# Shaping a nanobody against a Candida lipid transfer protein

A proline, the first of a back-to-back pair, sits in a loop of the phosphatidylglycerol/phosphatidylinositol transfer protein from Candida albicans. That loop, which also carries glutamates, and the largely hydrophobic strands beside it form the site for a 117-residue nanobody. Every structure and outcome here reflects a computed view of the interface, not a laboratory measurement.

Target sequence: TKPIPGDSPIEVCDASEKQLLHLDEVIVTPNPPVAGQNLTFTAVGTLDKTIEEGAYVEVEVRYGFIKLIHQTYDLCEEIVKVDLQCPIKSGKQTITKNVEIPEEVPPGKYLVVARAYTKDDEYITCLTATIIFPVQ

Starting nanobody: EVQLVESGGGLVQPGGSLTLSCAASGFTISGYVYAWYRQAPGKKRELVAFIFPVGFADYMDSVKGRFTISRDNAKNSVYLQMNSLRAEDTAVYYCAAVFFATFEVSWGQGTLVTVSS

Here is the predicted structure of the unmutated complex.
């Protein structure tokens, strides 16, 4: 993986592959994330190509060795959650979002991998994070 | 509207067993993480066990080996089998559900378990 400037648990995976999104900075506050607290996510980057309807994101979440989620989602539906909508214009992109993490998220070590693609299967980005929620 | 209703609590002697049930209504449980919590008098609420949609379950050390959480998607229900009960297991037991897609959380009203001679 390749680190991203800024204070976050997020790194670029599959970094040897050409990716349309070039992240300049990612900040997550608090870092590490804490169950039961607000999390502020800020990302700044440059997108090489406009992203249209039909783009998708493949998400895998593991808890320890156990695969919890391996789903493909419509990117354009999911990006609404961060106040964006398709088409996502090429050029500079800035996202800031608050997320409330409920304290009821089970404690343990989570590995998240997200791979986003255009409708034509071009690689937009590969992002990974390891997040540990301790027993409270 | 999602609602959780616990049942099965009661008085039981040390070393005994009890099965708690958590019935869900207003949705199917297949997409939710379920957990049992408990709160003893004068203590903070603590996690006991949890079970993911895929069926993987885990337990806090204090109950591991004695308690078993399970889910029955056809009956929209989650269960806690409690064996080898001890006085320190006395508490109100709560069922909670978390939907990871939205971080929606639902809680039941609780069911009292008393372990006493």
């Amino acid at each position: 993986t390749k680190p991203i400037p800024g204070d976050s648990p997020i790194e670029v995976c599959d970094a040897s592959e050409k990716q349309l999104l070039h992240l300049d900075e990612v900040i997550v506050t608090p870092n590490p994330p804490v169950a039961g607290q607000n999390l502020t996510f800020t990302a700044v980057g440059t997108l090489d190509k406009t992203i249209e309807e039909g783009a998708y994101v493949e998400v895998e979440v593991r808890y320890g060795f156990i695969k919890l989620i391996h789903q493909t989602y419509d990117l354009c539906e999911e990006i609404v959650k961060v106040d964006l909508q398709c088409p996502i214009k090429s050029g500079k992109q800035t996202i800031t979002k608050n997320v409330e993490i409920p304290e009821e998220v089970p404690p343990g070590k989570y590995l998240v991998v997200a791979r986003a693609y255009t409708k034509d299967d071009e690689y937009i980005t590969c992002l990974t994070a390891t997040i540990i929620f301790p027993v409270q | 509207e999602v609602q959780l209703v616990e049942s099965g609590g009661g008085l039981v002697q040390p070393g005994g067993s009890l099965t708690l049930s958590c019935a869900a209504s207003g949705f199917t449980i297949s997409g939710y993480v379920y957990a049992w919590y408990r709160q003893a008098p004068g203590k903070k609420r603590e996690l006991v066990a949890f079970i993911f949609p895929v069926g993987f379950a885990d337990y806090m050390d204090s109950v591991k080996g004695r308690f078993t959480i399970s889910r029955d998607n056809a009956k929209n229900s989650v269960y806690l089998q409690m064996n080898s009960l001890r006085a320190e297991d006395t508490a109100v037991y709560y069922c909670a559900a978390v939907f990871f897609a939205t971080f929606e959380v639902s809680w039941g009203q609780g069911t009292l378990v008393t372990v006493s001679s």

Numbering runs sequentially along each chain, without an antibody scheme. Each step changes the binder and is compared with the baseline, the best design so far.

## 1. V33T, V54N, F103G and V105E

Do these changes disrupt association with the target? Yes, it is predicted to be severely disrupted.

In the baseline, binder V33 in CDR1 rests on target P106, and V54 in CDR2 grazes target I66, K67 and L68. In CDR3, F103 covers target V99, I101 and P102, while V105 meets target P102 and E104. The variant cannot be placed reliably. Glycine removes a broad hydrophobic surface and glutamate may repel target E104, but no single change can be blamed. The baseline stays.

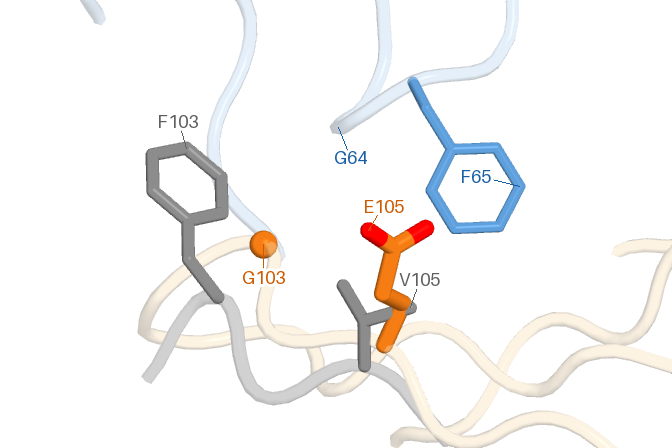
F103G and V105E near target G64 and F65, with the old binder laid onto the new pose, old side chains gray, new ones orange and target residues blue. Here and below, any dashes link polar atoms that lie close in one sampled model; the description keeps to bonds found in a majority of the models.

## 2. V54N and V105A

What is this pair likely to do to binding? Diminish it greatly, the prediction says.

Again no dependable pose emerges. Asparagine puts a polar amide near target I66 and L68, and alanine offers target P102 and E104 less surface than valine does. Either could cost hydrophobic packing, and neither is kept.

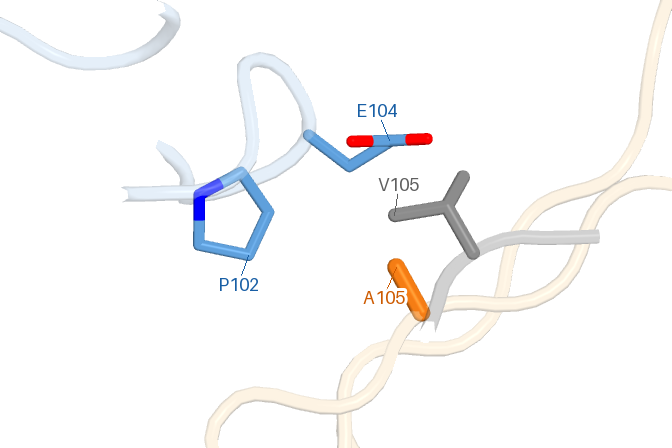
V105A beside target P102 and E104.

## 3. F50Y, F52V and F100V

Are these changes harmful or helpful to the complex? Very harmful, as modelled.

Binder F50 lies against target Y63, P106 and P107, F52 against target Y63, L68 and P106, and F100 against target V105 and P106. Of these rings around the same proline, two shrink and one gains a hydroxyl. Lost packing is a plausible cause, though the variant's position is too uncertain to confirm it. The baseline holds.

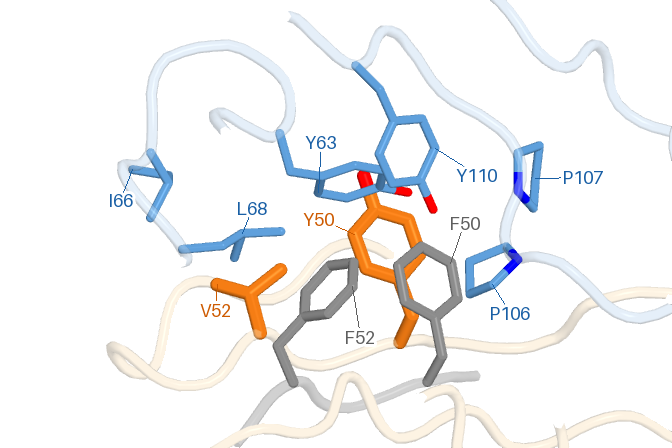
F52V and F50Y among target Y63, I66, L68, P106, P107 and Y110.

## 4. F56Y, V98F and V105S

Can you tell me whether these changes affect binding? They seem to: predicted binding improves.

Binder Y56 keeps the old ring's contacts with target Y63 and I66. In CDR3, V98 reaches only target E104, whereas F98 spans target P102, E104 and V105. Binder S105 gives up target P102 but hydrogen-bonds to E104. Elsewhere, binder F100 shifts from target V105 to L68, and binder V33 leaves target P106. The wider reach or the new bond may explain the gain. All three changes carry forward.

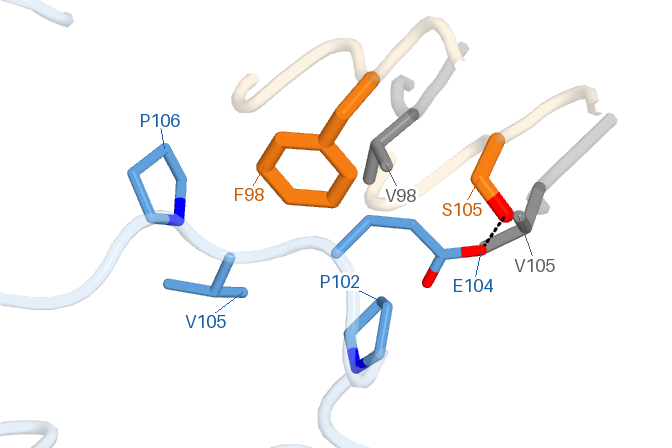
V98F and V105S with target P102, E104, V105 and P106.

## 5. Y34V, F98L, A101P and S105V

Does this set disrupt association? No, association is predicted to be promoted.

Binder A101 only brushes target I69 and Y73, while P101 settles against I69 and may stiffen CDR3. Binder L98 keeps just target V105, and the restored binder V105 trades the hydrogen bond for renewed contact with target P102. Binder V33 regains target P106. Position 34 makes no lasting contact either way. The credit cannot be divided, and all four changes enter the baseline.

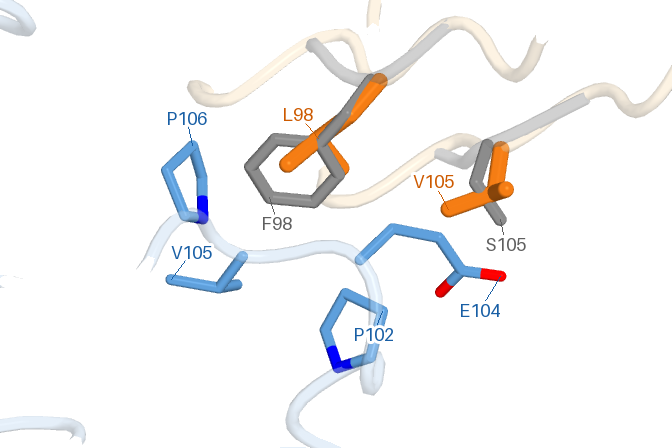
F98L and S105V with target P102, E104, V105 and P106.

## 6. F100L and F103L

What are two leucines in CDR3 likely to do? They are expected to enhance binding slightly.

Binder F100 contacts target V61, L68, I69, V105 and Y110, whereas L100 merely skims L68 and I69. Binder L103 stays on target P102, as the ring did. The contacts do not explain the gain, but both leucines are kept.

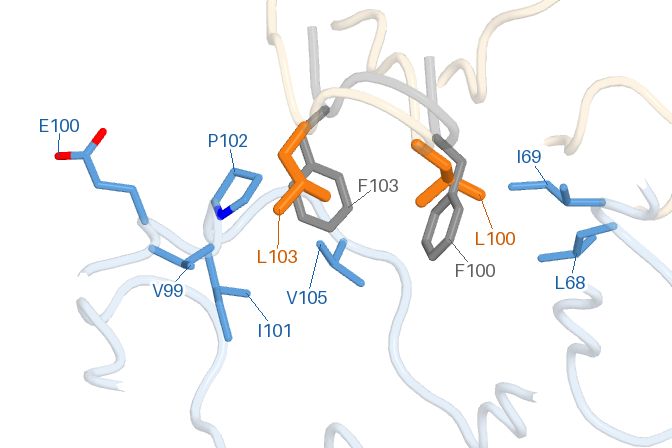
F100L and F103L near target L68, I69, V99, P102 and V105.

## 7. L98Y and F99N

Is this pair harmful or helpful? Very harmful to the computed complex.

Binder Y98 adds target P102 and P106 to leucine's contact with target V105, while binder F50 loses target P107. Since phenylalanine at 98 was part of an earlier gain, ring size alone is a doubtful explanation. The hydroxyl may fit poorly, or binder F99, which like N99 has no steady target contact, may support the shape of CDR3. Both changes are dropped.

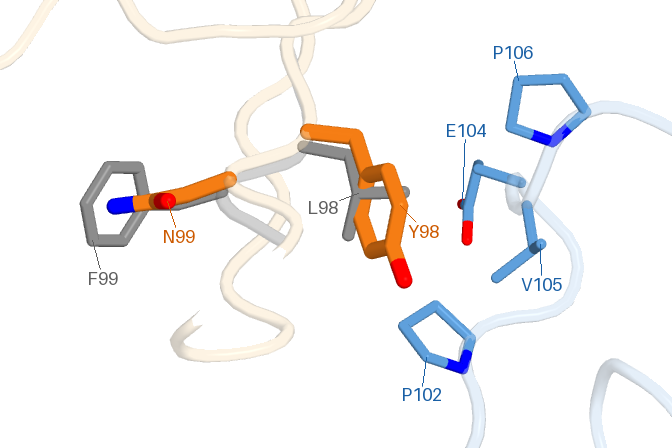
L98Y and F99N with target P102, E104, V105 and P106.

## 8. F52V

Does F52V alone affect binding? It seems to: predicted binding weakens sharply.

The binder's phenylalanine bridges target Y63, L68 and P106, but valine reaches only L68. Binder L47 and F50 also lose target P107, and new CDR3 contacts do not compensate. The ring appears to tie the target's strands and loop into one binding surface, and it stays.

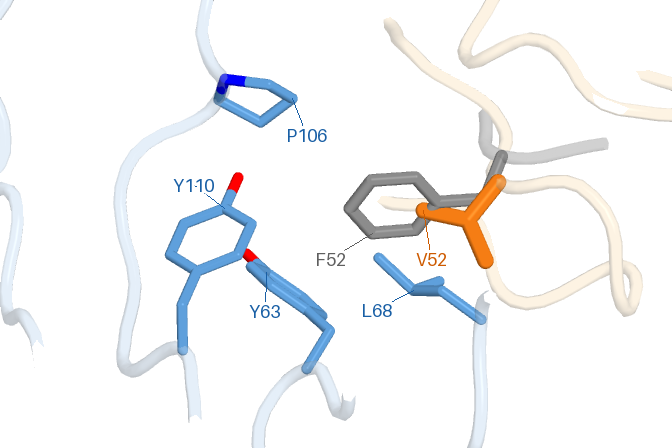
F52V among target Y63, L68, P106 and Y110.

## 9. V54L

Does V54L disrupt association? Yes, modelled association is weaker.

The binder's valine lightly touches target I66, K67 and L68, while leucine, despite its length, grazes only K67. A compact side chain may suit this edge, although such faint contacts are thin evidence. Valine remains.

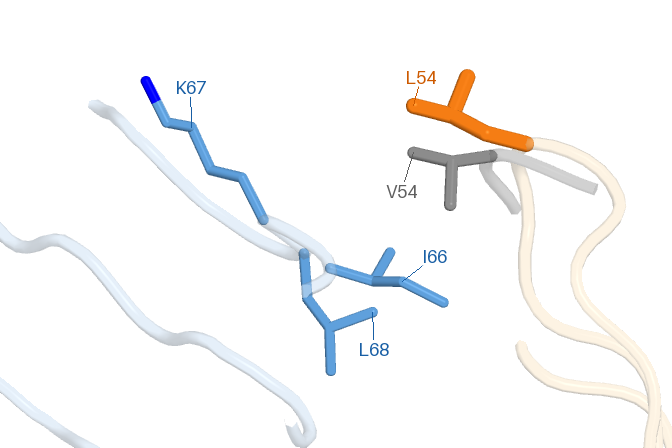
V54L beside target I66, K67 and L68.

## 10. L100I

What is L100I likely to do to binding? Probably diminish it, though the prediction is uncertain.

The binder's leucine skims target L68 and I69, and isoleucine only I69. Branching nearer the backbone may sit less comfortably in CDR3. The baseline keeps leucine.

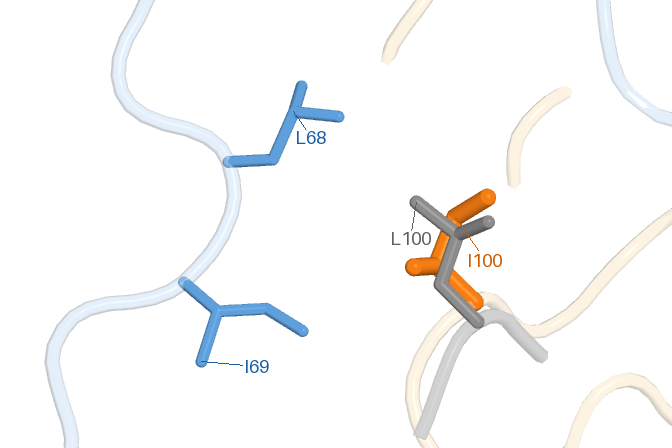
L100I beside target L68 and I69.

## 11. F52L, Y56V, P101I and L103F

Are these changes harmful or helpful? They are predicted to be very harmful.

Binder I101 adds target Y73, and F103 adds target V99 and I101. In CDR2, however, L52 loses target P106 and V56 loses target Y63, while binder L47 and F50 leave target P107. The resemblance to step 8 suggests that extra CDR3 packing cannot replace the ring at 52, though that change is not isolated here. None is kept.

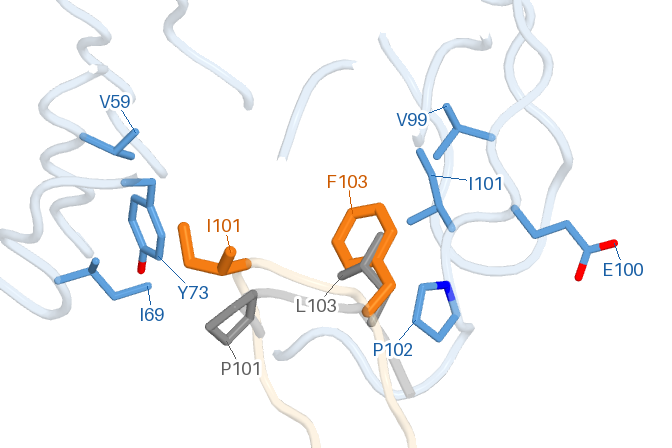
L103F and P101I near target I69, Y73, V99, I101 and P102.

## 12. V33T

Can you tell me whether V33T affects binding? It seems to: computed binding improves slightly.

Threonine has nearly valine's shape and likewise rests on target P106, while binder F50 loses target P107. These contacts leave the gain unexplained. T33 joins the baseline, showing that a change from a losing group, as in step 1, can help when tried alone in another background.

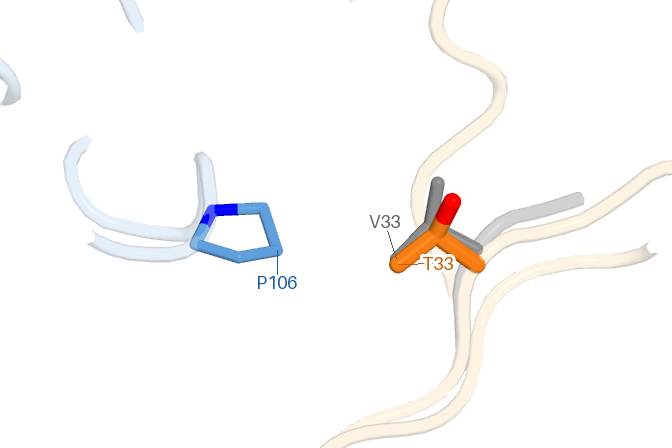
V33T beside target P106.

## 13. Y56L, L98M and V105K

Does this trio disrupt association? Yes, it is expected to weaken it.

Binder L56 still meets target Y63 and I66, and M98 adds target P102 and E104. Binder K105 forms a salt bridge with target E104 but loses target P102. A charge pair may not repay that lost packing, or position 56 may prefer a ring. The baseline is unchanged.

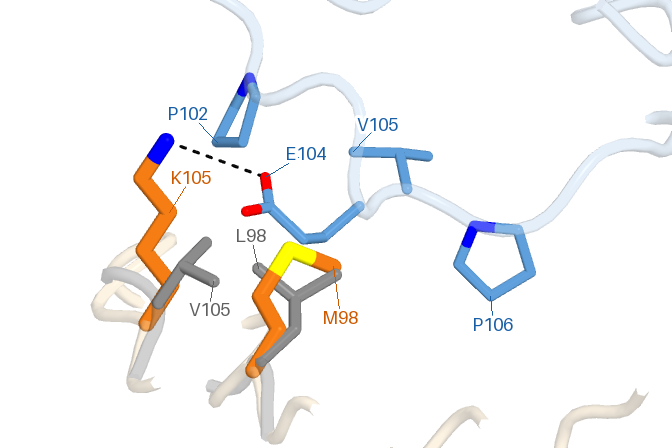
L98M and V105K with target P102, E104, V105 and P106.

## 14. P101F

What is P101F likely to do to binding? Likely nothing, going by the prediction.

The binder's phenylalanine keeps proline's contact with target I69 and adds Y73 and E78. The extra surface may be offset by lost loop rigidity. Proline stays.

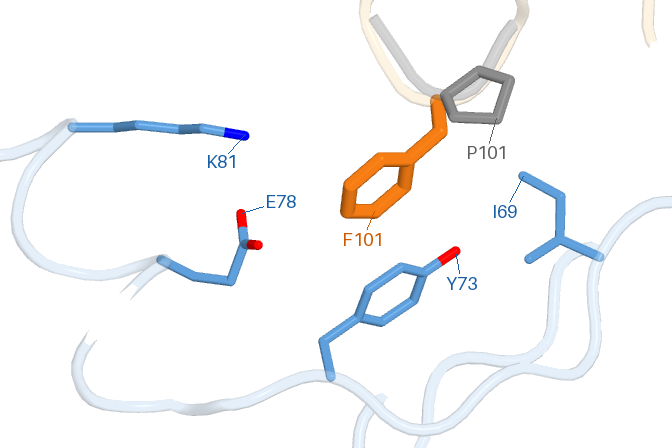
P101F near target I69, Y73, E78 and K81.

## Which design comes out best?

The design from step 12 does, with far better predicted binding than the start. It carries V33T, Y34V, F56Y, V98L, F100L, A101P and F103L.

Final nanobody: EVQLVESGGGLVQPGGSLTLSCAASGFTISGYTVAWYRQAPGKKRELVAFIFPVGYADYMDSVKGRFTISRDNAKNSVYLQMNSLRAEDTAVYYCAALFLPTLEVSWGQGTLVTVSS

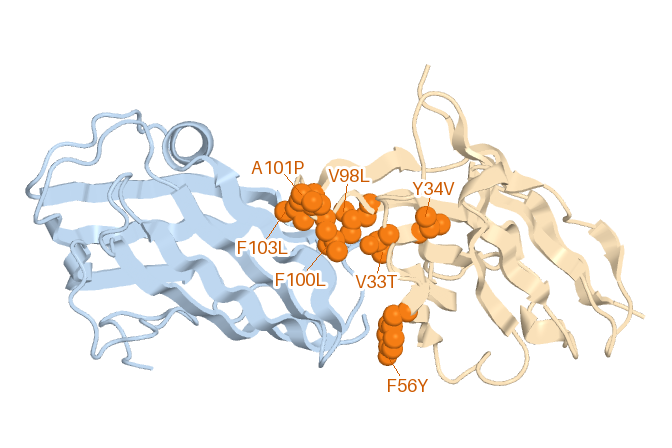
The final complex, with the target pale blue, the binder pale orange and side chains that differ from the start as orange spheres.

## What does this target want from a binder?

The predictions favor an aromatic CDR2, with F50, F52 and Y56 gathered around target Y63. The evidence is clearest for F52, which also reaches target L68 and P106. Small, branched side chains suit binder positions 33 and 54: threonine against target P106, and valine beside the strand.

In CDR3 they favor moderate hydrophobic residues, with L98 on target V105, P101 on target I69, L103 and V105 on target P102, and probably leucine over isoleucine at 100. In the framework, L47 meets target P107, while Y37 and W107 flank target E104, with a hydrogen bond from the tryptophan.

They argue against shrinking binder F52 or lengthening V54 and, less certainly because those changes came in groups, against a charge at binder position 105. Added contact alone is a poor guide, since several variants extend CDR3's reach with no gain in predicted binding.